Redesigning a Nanobody Loop Surface Against a Bacterial Holo-ACP Synthase

The target was the holo-[acyl-carrier-protein] synthase of an unclassified bacterium of candidate division Zixibacteria; enzymes of this family attach the phosphopantetheine arm to acyl carrier protein. The sequence may be a single domain of the whole protein.

Target sequence: MIYSIGIDLIETDRVKKALEKWGDSFVDKILTPEEKKIFDTKEIKAPFLAGRFACKEAVIKALGEFLTERVPFRRIEILNDRYGKPVVSLDKTVLEKVPGKKIMISLTHERTMASAVAILTGE

The binder was a nanobody, a single antibody domain that meets its target mainly through three loops, CDR1, CDR2 and CDR3. Both chains are numbered sequentially as shown.

Starting binder sequence: QVQLVESGGGLVQSGDSLRLSCTASGRTSMLIYRGWYRQAPGKRRELVADISIFFQIRYADSVKGRFTISRDNTKDTVYLQMNSLKPEDTAVYYCNAADDEGESNYWGKGTQVTVSS

A model of the two together, with the target as the first chain:
């Protein structure tokens, strides 16, 4: 059953400027430690960060009507499975508020933009 | 620690406009989200609009097309332009900033908006 859908779109250049201005302290507000390890391997960092930001925004929007408070970015973790597909893990404090539900995501990049969709599903 | 101060609330008639502003002070750098929530008597607090540090905007369906949120990062101020006000918009409007690793949502004290028919 599909309960909700969230979508987000972001300009990578805005993320690049924030990264240039605030550096790692900005990254640490968005990425989990495991995501930071992946971020650190990237030759070109702004598109990766923009993609993660768009994904987490889409997830927050998909969860929004089920929660009374905004979910912090670091309580949403996006890593890749063995096929390179992005997979969402939610922190325990978030999962407790949406029992029996899970999030599926898709992310794409175009030259100047990152876009993501998140679908809240369950049985 | 962040402090948020709202201004611009008041009593108006249906169809009028109001502009709310919210200025942040204290440790204000990298506040990722700024927004407005409202609470009418007997109802739970609901999102009205928010804007990210990247100027990405959400509106509640009930205000879309009538309200406009904007953000001036040089002044640490967020504005809510409320046009075509309806009696249903009557509520206390709270400024919000949400950022740190889930440790805090910062809230203003609220400003009353009353729309008479």

The site on the target mixed three kinds of surface. Phe26, Ile30, Phe53 and Phe73 offered greasy side chains; Lys29, Arg70, Arg74 and Arg75 carried positive charge; Asp8, Glu57 and Glu69 supplied negative charge. In the starting model, binder Phe54 in CDR2 sat among target Ile10, Arg14, Val15, Ala18, Phe26 and Phe53, while binder Asp50 formed a salt bridge with target Arg70. All structures and binding effects described here were computed, and none was measured. Each mutant was built on the current lead, the best design so far, and compared with it.

1. The first mutant combined Tyr33Arg in CDR1 with Ile53Pro and Phe54Tyr in CDR2. Tyr33 had hydrogen-bonded to target Glu57 and packed against target Arg70 and Phe73; Ile53 had touched target Trp22; Phe54 had filled the greasy pocket described above. Predicted binding was reduced, and the starting design remained the lead. The model could not place the mutant reliably, so its new contacts are unknown. Arg33 may have suffered from repulsion by target Arg70, but the three mutations were not separated.

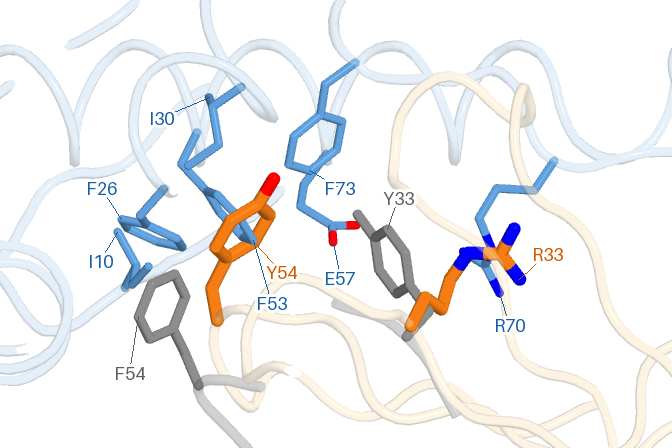
Tyr33Arg and Phe54Tyr, with the mutant laid onto the earlier design's pose: old side chains gray, new ones orange, and target residues including Phe53, Glu57 and Arg70 blue. The close-ups each come from a single predicted structure, whose polar contacts are dashed; some don't hold up in repeat predictions, and the text doesn't count them.

2. The next mutant carried one mutation, Ile53Tyr, in CDR2. The isoleucine had rested against target Trp22. Predicted binding was improved, and Tyr53 was carried forward. It now hydrogen-bonded to target Trp22, something the hydrocarbon side chain of isoleucine cannot do, and this probably helped. Nearby, binder Arg27 also came to rest on Trp22, while binder Met30 lost its contact with target Ser25.

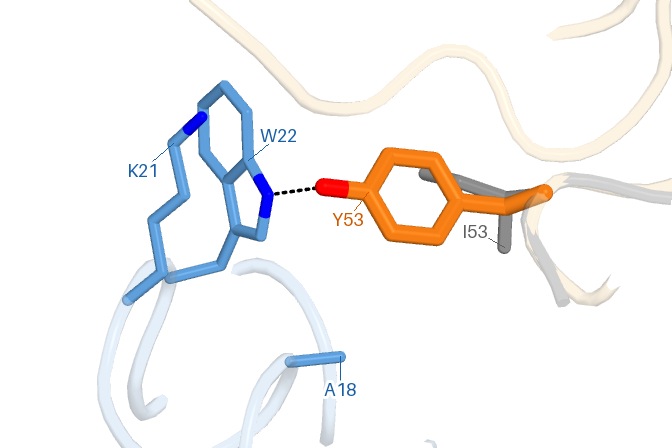
Ile53Tyr beside target Ala18, Lys21 and Trp22.

3. Two CDR3 mutations came together: Ala98Leu and Asp100Glu. Ala98 had made no steady contact with the target, and Asp100 had lain against target Lys29. By the score, this mutant was far superior, and both mutations entered the current lead. Leu98 now packed on target Arg70 and Pro72. Glu100 kept its contact with Lys29, added one with target Phe73, and hydrogen-bonded to that residue's backbone. Binder Glu103 and Asn105 gained contacts with target Arg75 and Glu69, respectively. The longer side chains plausibly reached more of the surface, though their separate shares are unknown.

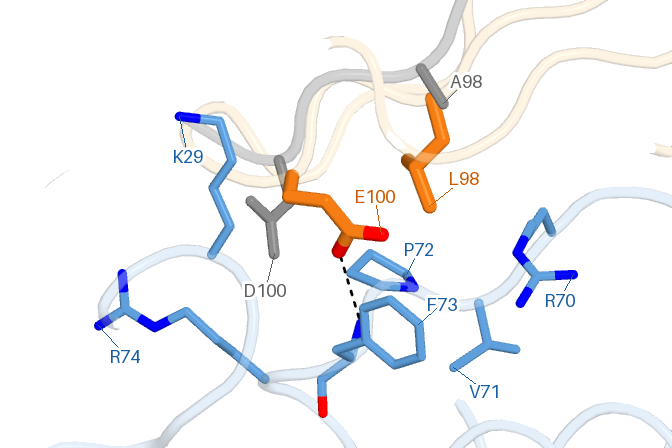
Ala98Leu and Asp100Glu near target Lys29, Arg70, Pro72 and Phe73.

4. The fourth mutant shortened two side chains, with Gln56Ser in CDR2 and Glu101Asp in CDR3. Gln56 had hydrogen-bonded to target Asp8 and to the backbone of target Leu9; Glu101 had formed a salt bridge with target Lys29. Predicted binding was weaker, so the lead stood. Ser56 kept the bond to Asp8 but lost the one to Leu9, and Asp101 made only slight contact with Lys29. Leu98 also lost its contacts. The shorter acid probably reached Lys29 less well, but the pair leaves the blame undivided.

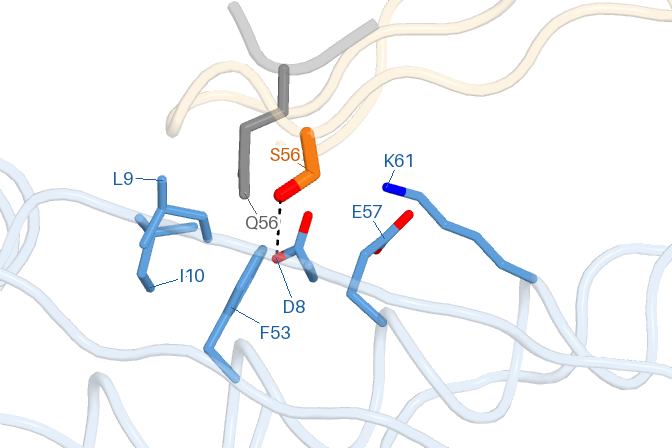
Gln56Ser near target Asp8, Leu9 and Glu57.

5. Here Phe54Met in CDR2 was joined by Asn96Ser and Leu98Ile in CDR3. Phe54 occupied the greasy pocket, Leu98 lay on target Arg70 and Pro72, and Asn96 had no steady contact. Predicted binding was essentially unchanged, and the mutant was not adopted. Met54 kept most of its predecessor's contacts, though not those with target Val15 and Ala18; Ile98 kept both of its own, and Ser96 still touched nothing steadily. Retaining greasy side chains at 54 and 98 is a likely reason for the small effect.

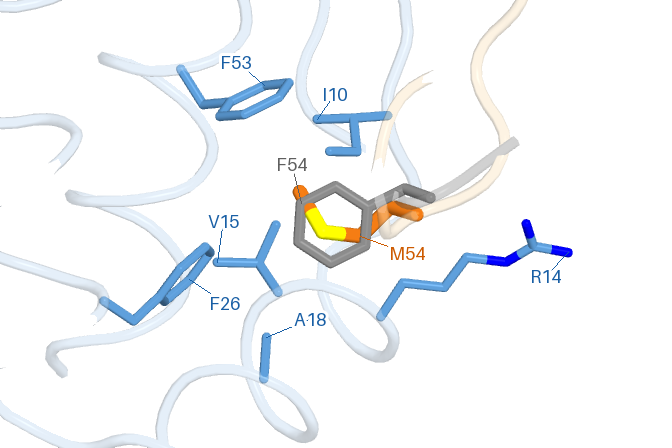
Phe54Met in the pocket lined by target Ile10, Arg14, Phe26 and Phe53.

6. Glu100Gln, in CDR3, was tested alone. Glu100 had packed on target Lys29 and Phe73 and hydrogen-bonded to the Phe73 backbone. The score put the mutant level with the current lead, which was kept. Gln100 reproduced every one of those contacts. Glutamine is similar in size and still polar, so the negative charge itself seems to have mattered little here.

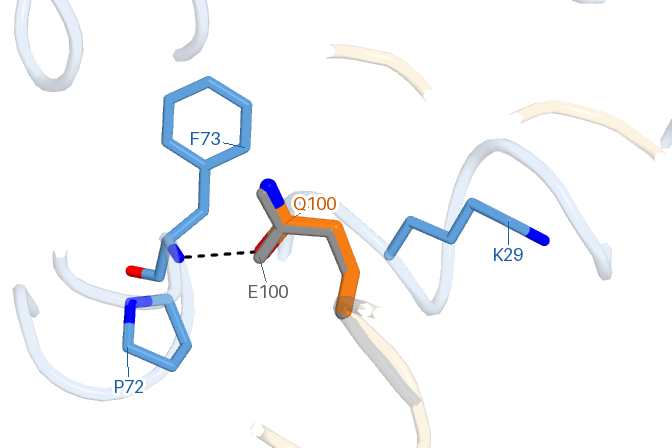
Glu100Gln beside target Lys29, Pro72 and Phe73.

7. In CDR1, Met30Leu replaced a side chain that had lain against target Trp22 and Phe26. No real change in predicted binding followed, and Met30 stayed. Leu30 held both contacts and added target Lys29. One greasy side chain had replaced another of similar size, which fits the flat result.

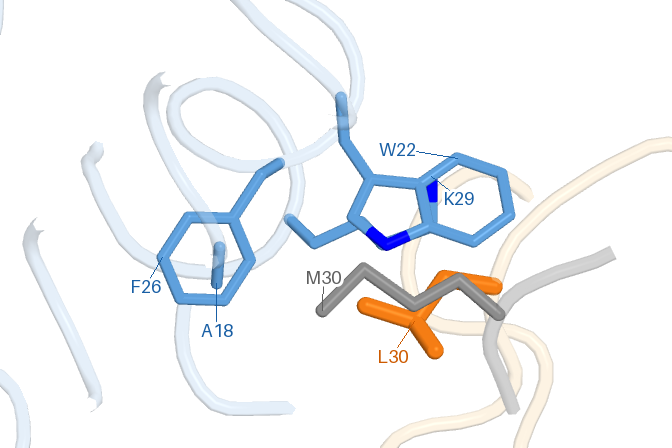
Met30Leu near target Trp22, Phe26 and Lys29.

8. This mutant paired Asp50Glu in CDR2 with Glu101Trp in CDR3. Asp50 had a salt bridge with target Arg70, and Glu101 had one with target Lys29. Predicted binding was very much weaker, and the lead was retained. Glu50 preserved its salt bridge, but Trp101 packed on target Asp28 instead of engaging Lys29. Binder Ile32 and Glu100 also lost contact with target Phe73. Uncharged tryptophan cannot replace the lost salt bridge, a probable part of the cost, though Asp50Glu cannot be cleared.

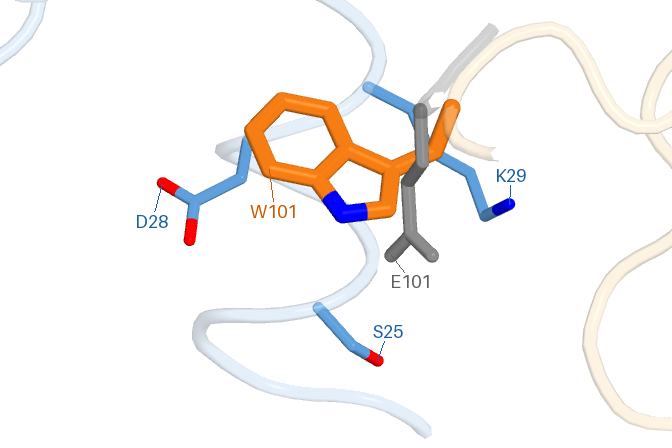
Glu101Trp near target Ser25, Asp28 and Lys29.

9. Ser29Asn was a single CDR1 mutation at a residue that had touched target Trp22. The mutant was neither superior nor inferior to any meaningful degree, and Ser29 was kept. Asn29 made no steady contact with the target. The small serine contact therefore probably contributed little.

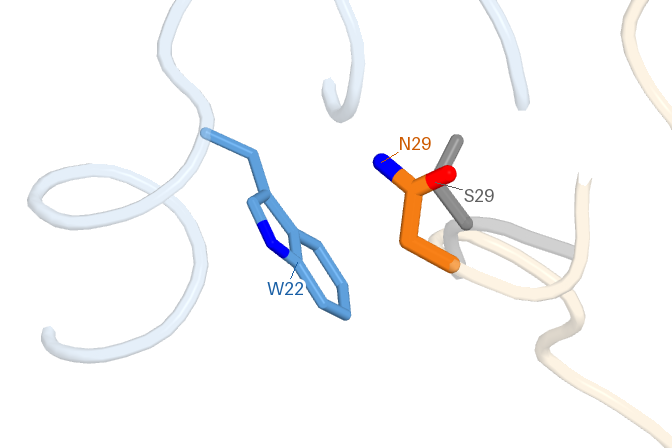
Ser29Asn beside target Trp22.

10. Ile32Tyr in CDR1 was combined with Glu103Val in CDR3. Ile32 had packed among target Phe26, Lys29, Phe53 and Phe73; Glu103 had formed a salt bridge with target Arg75 and a backbone hydrogen bond to it. The mutant was far inferior by the score and was set aside. Tyr32 gained a hydrogen bond to target Glu57 but lost Phe26 and Lys29, while Val103 had no steady contact. The whole pose shifted, and Glu100 lost target Phe73. Valine cannot form a salt bridge, which may explain part of the loss, but the mutations were not tested apart.

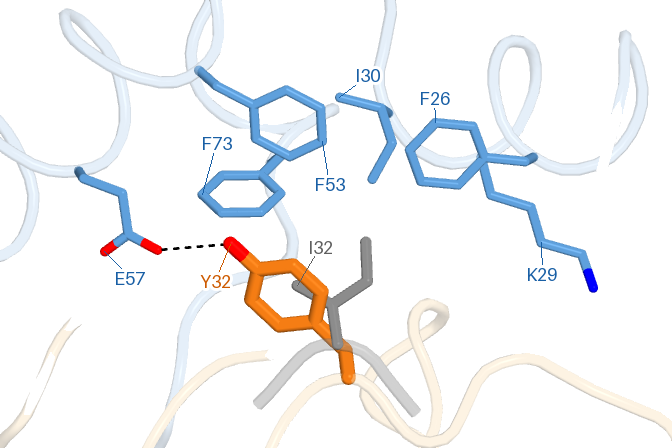
Ile32Tyr among target Phe26, Phe53, Glu57 and Phe73.

11. Three mutations were made at once: Tyr53Leu in CDR2, with Glu100Gln and Glu103Ser in CDR3. Tyr53 was by now only lightly in contact with target Lys21 and Trp22; Glu100 held target Lys29 and Phe73; Glu103 held target Pro72 and Arg75. Predicted binding fell sharply, leaving the lead in place. Leu53 packed on Trp22, Gln100 lost Phe73, and Ser103 had only marginal contact with Pro72 and Arg75. Since Glu100Gln alone had been neutral, suspicion falls on the other two, perhaps on serine's lack of charge, but the combination does not settle it.

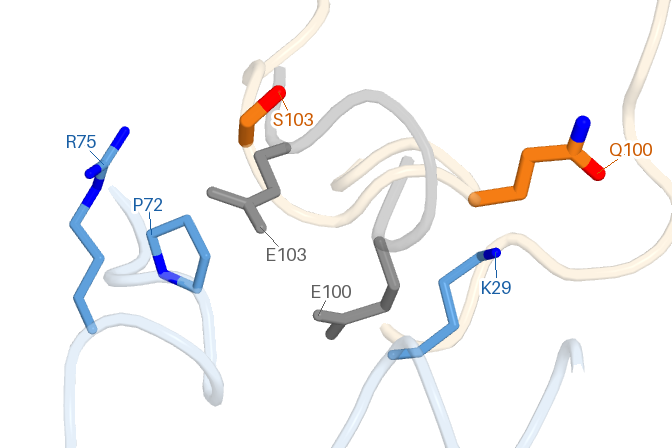
Glu100Gln and Glu103Ser near target Lys29, Pro72 and Arg75, with the old binder laid onto the new pose.

12. Asn105His was a lone mutation near the end of CDR3. Asn105 had packed on target Glu69 and hydrogen-bonded to the backbone of target Arg70. Predicted binding became stronger, and His105 joined the current lead. It kept both interactions and also packed on Arg70. Binder Arg45, in the framework outside the loops, gained a salt bridge with Glu69, while binder Tyr33 lost its packing on target Glu57. Histidine's larger, aromatic side chain probably offered more contact surface.

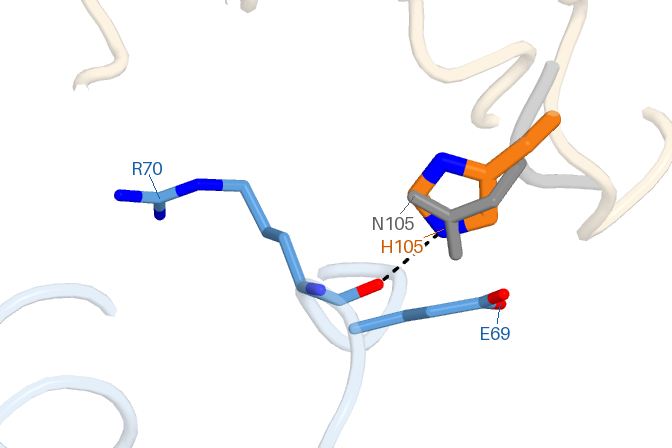
Asn105His beside target Glu69 and Arg70.

13. Two CDR1 mutations followed, Ser29Gly and Tyr33Ile. Ser29 now hydrogen-bonded to target Lys29, and Tyr33 to target Glu57, with further packing on target Arg70 and Phe73. Predicted binding was drastically reduced, and neither mutation was kept. No trustworthy pose emerged, so the new contacts cannot be described. Isoleucine cannot hydrogen-bond to Glu57 through its side chain, a plausible contribution, although glycine may also have done harm.

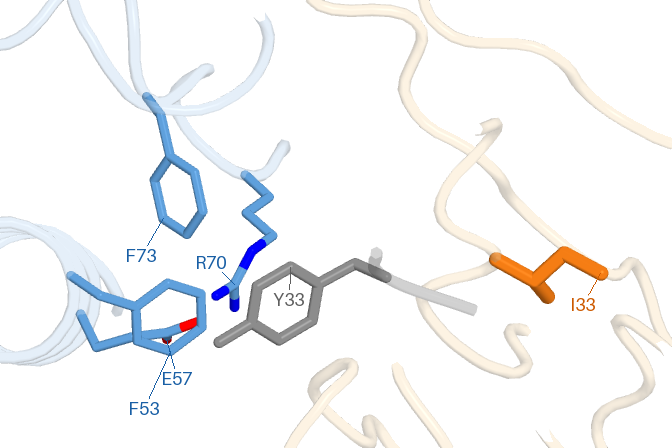
Tyr33Ile near target Phe53, Glu57, Arg70 and Phe73.

14. The next mutant joined Asp50Glu and Phe54Tyr in CDR2 to Glu100Leu in CDR3. The old residues had provided, in turn, the salt bridge with target Arg70, the filling of the greasy pocket, and the hydrogen bond to the target Phe73 backbone. By the score it was greatly inferior, and the lead did not change. Its modelled placement was too uncertain to read contacts from. Leucine's inability to hydrogen-bond through its side chain may have counted against it, but this mutant alone cannot show that.

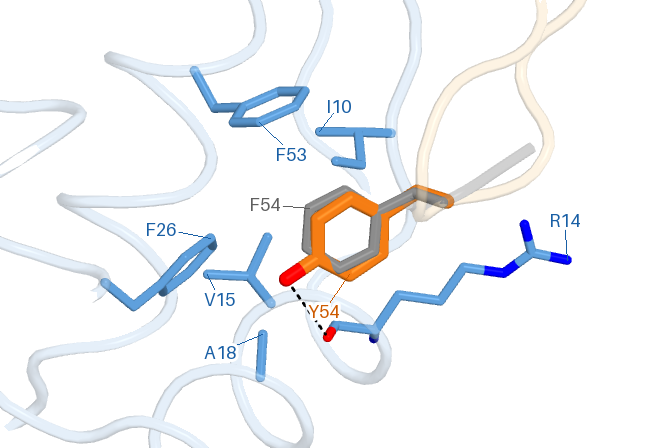
Phe54Tyr in the pocket formed by target Ile10, Val15, Ala18, Phe26 and Phe53.

15. Asp50Ala and Tyr53Glu were both placed in CDR2. Asp50 had its salt bridge with target Arg70; Tyr53 brushed target Lys21 and Trp22. The predicted loss of binding was large, and both mutations were dropped. Again the pose was unreliable. Alanine has no charge with which to hold Arg70, a likely reason for some of the loss, with the share due to Glu53 unknown.

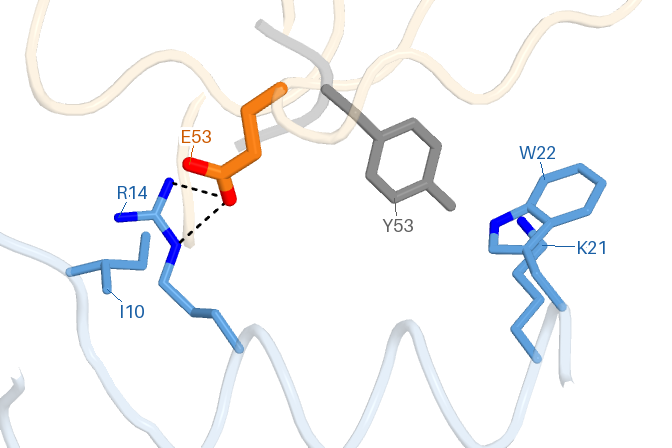
Tyr53Glu near target Arg14, Lys21 and Trp22.

16. Glu100Leu was now tried by itself. Glu100 had packed on target Lys29 and Phe73 and hydrogen-bonded to the Phe73 backbone. Predicted binding was far weaker, and Glu100 remained. Leu100 found greasy company in target Phe26, Ile30 and Phe53 and still touched Lys29, but its link to Phe73 was gone. Binder Ile32 meanwhile lost Phe26 and Lys29. Losing a polar side chain able to hydrogen-bond probably outweighed the added greasy contact, in keeping with the neutral Glu100Gln.

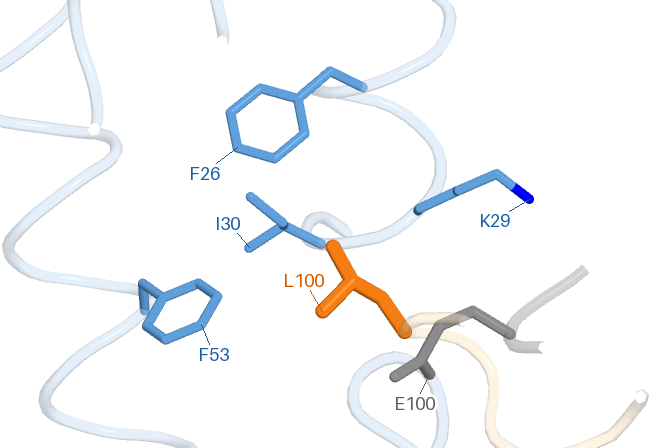
Glu100Leu among target Phe26, Lys29, Ile30 and Phe53, with the old binder laid onto the new pose.

17. Tyr33Lys in CDR1 accompanied Phe54Tyr in CDR2. Tyr33 still bonded to target Glu57 and packed on target Arg70 and Phe73, and Phe54 still filled its pocket. The mutant was much inferior by the score, so the lead stayed as it was. Its pose could not be trusted. Lysine may have been repelled by nearby Arg70, but the effect of Tyr54 was not isolated.

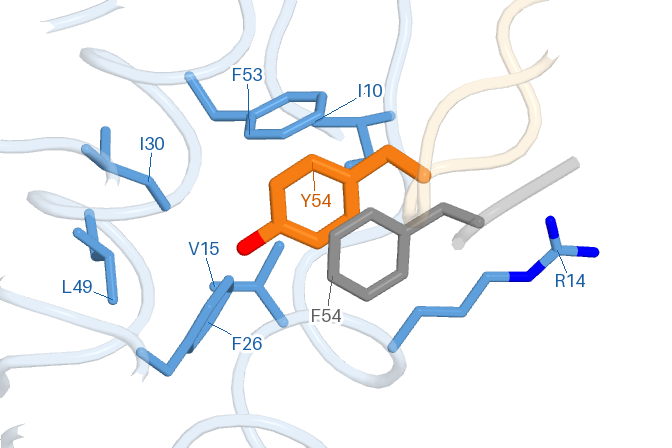
Phe54Tyr near target Ile10, Val15, Phe26 and Phe53, with the mutant laid onto the earlier design's pose.

18. The last mutant combined Ile32Leu in CDR1 with Ser52Gly and Ile57Thr in CDR2. Ile32 had packed on target Phe26, Lys29, Phe53 and Phe73; Ser52 and Ile57 had no steady contacts. Predicted binding was improved, and all three mutations were adopted. Leu32 kept all its contacts but Phe26, Gly52 touched nothing steadily, and Thr57 only grazed target Lys61. Elsewhere, Met30 gained a backbone hydrogen bond to Lys29 and Tyr33 packed on Phe53 and Glu57, while Gln56 lost its hydrogen bonds to Asp8 and Leu9. The contacts do not clearly explain the gain, and no single mutation can be credited.

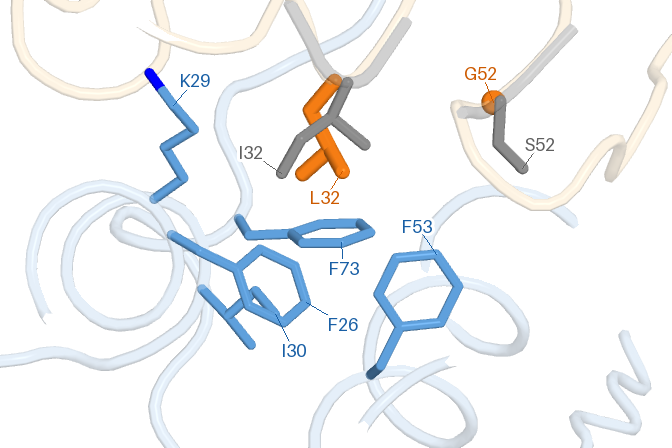
Ile32Leu and Ser52Gly near target Phe26, Lys29, Phe53 and Phe73.

This last mutant was the best design overall, with predicted binding far stronger than that of the starting design. It carried Ile32Leu, Ser52Gly, Ile53Tyr, Ile57Thr, Ala98Leu, Asp100Glu and Asn105His. Whether it binds in reality is unknown.

Final binder sequence: QVQLVESGGGLVQSGDSLRLSCTASGRTSMLLYRGWYRQAPGKRRELVADIGYFFQTRYADSVKGRFTISRDNTKDTVYLQMNSLKPEDTAVYYCNALDEEGESHYWGKGTQVTVSS

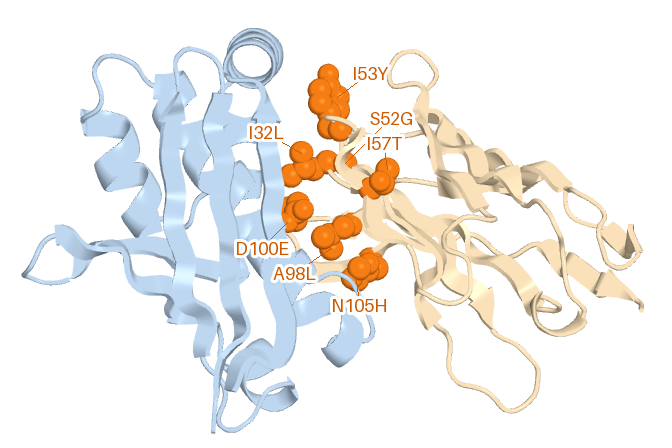
The whole final complex, with the target pale blue, the binder pale orange and the side chains that differ from the start shown as orange spheres.

What does this target want from a binder? The predictions favor greasy side chains facing its greasy patches. At binder position 54, phenylalanine fills the pocket around target Phe26 and Phe53; methionine was tolerated in combination, while tyrosine appeared only in losing combinations. Leucine or isoleucine suits position 32, methionine or leucine position 30, and leucine position 98, where isoleucine also appeared without loss.

The target's basic residues favor acids opposite them. Asp50 faces Arg70, Glu101 faces Lys29, and Glu103 faces Arg75. Every replacement tried at these positions came in a losing combination, so keeping the acids is prudent, though no single loss was proved. Position 100 is clearer: glutamate and glutamine scored alike, whereas leucine alone was very costly. It needs a polar side chain able to hydrogen-bond to the Phe73 backbone, not necessarily a charge.

Aromatic side chains with polar groups suit three positions. Tyr53 and His105 each improved the prediction as single mutations. Tyr33 links to Glu57 and packs on Arg70 and Phe73; arginine, lysine and isoleucine there all appeared in losing combinations. The cautions are to avoid adding positive charge beside Arg70, trading the polar group at 100 for grease, or shortening the acids without testing each change alone. Position 56 calls for less certainty, since the best design lost the hydrogen bonds of Gln56 and still scored higher.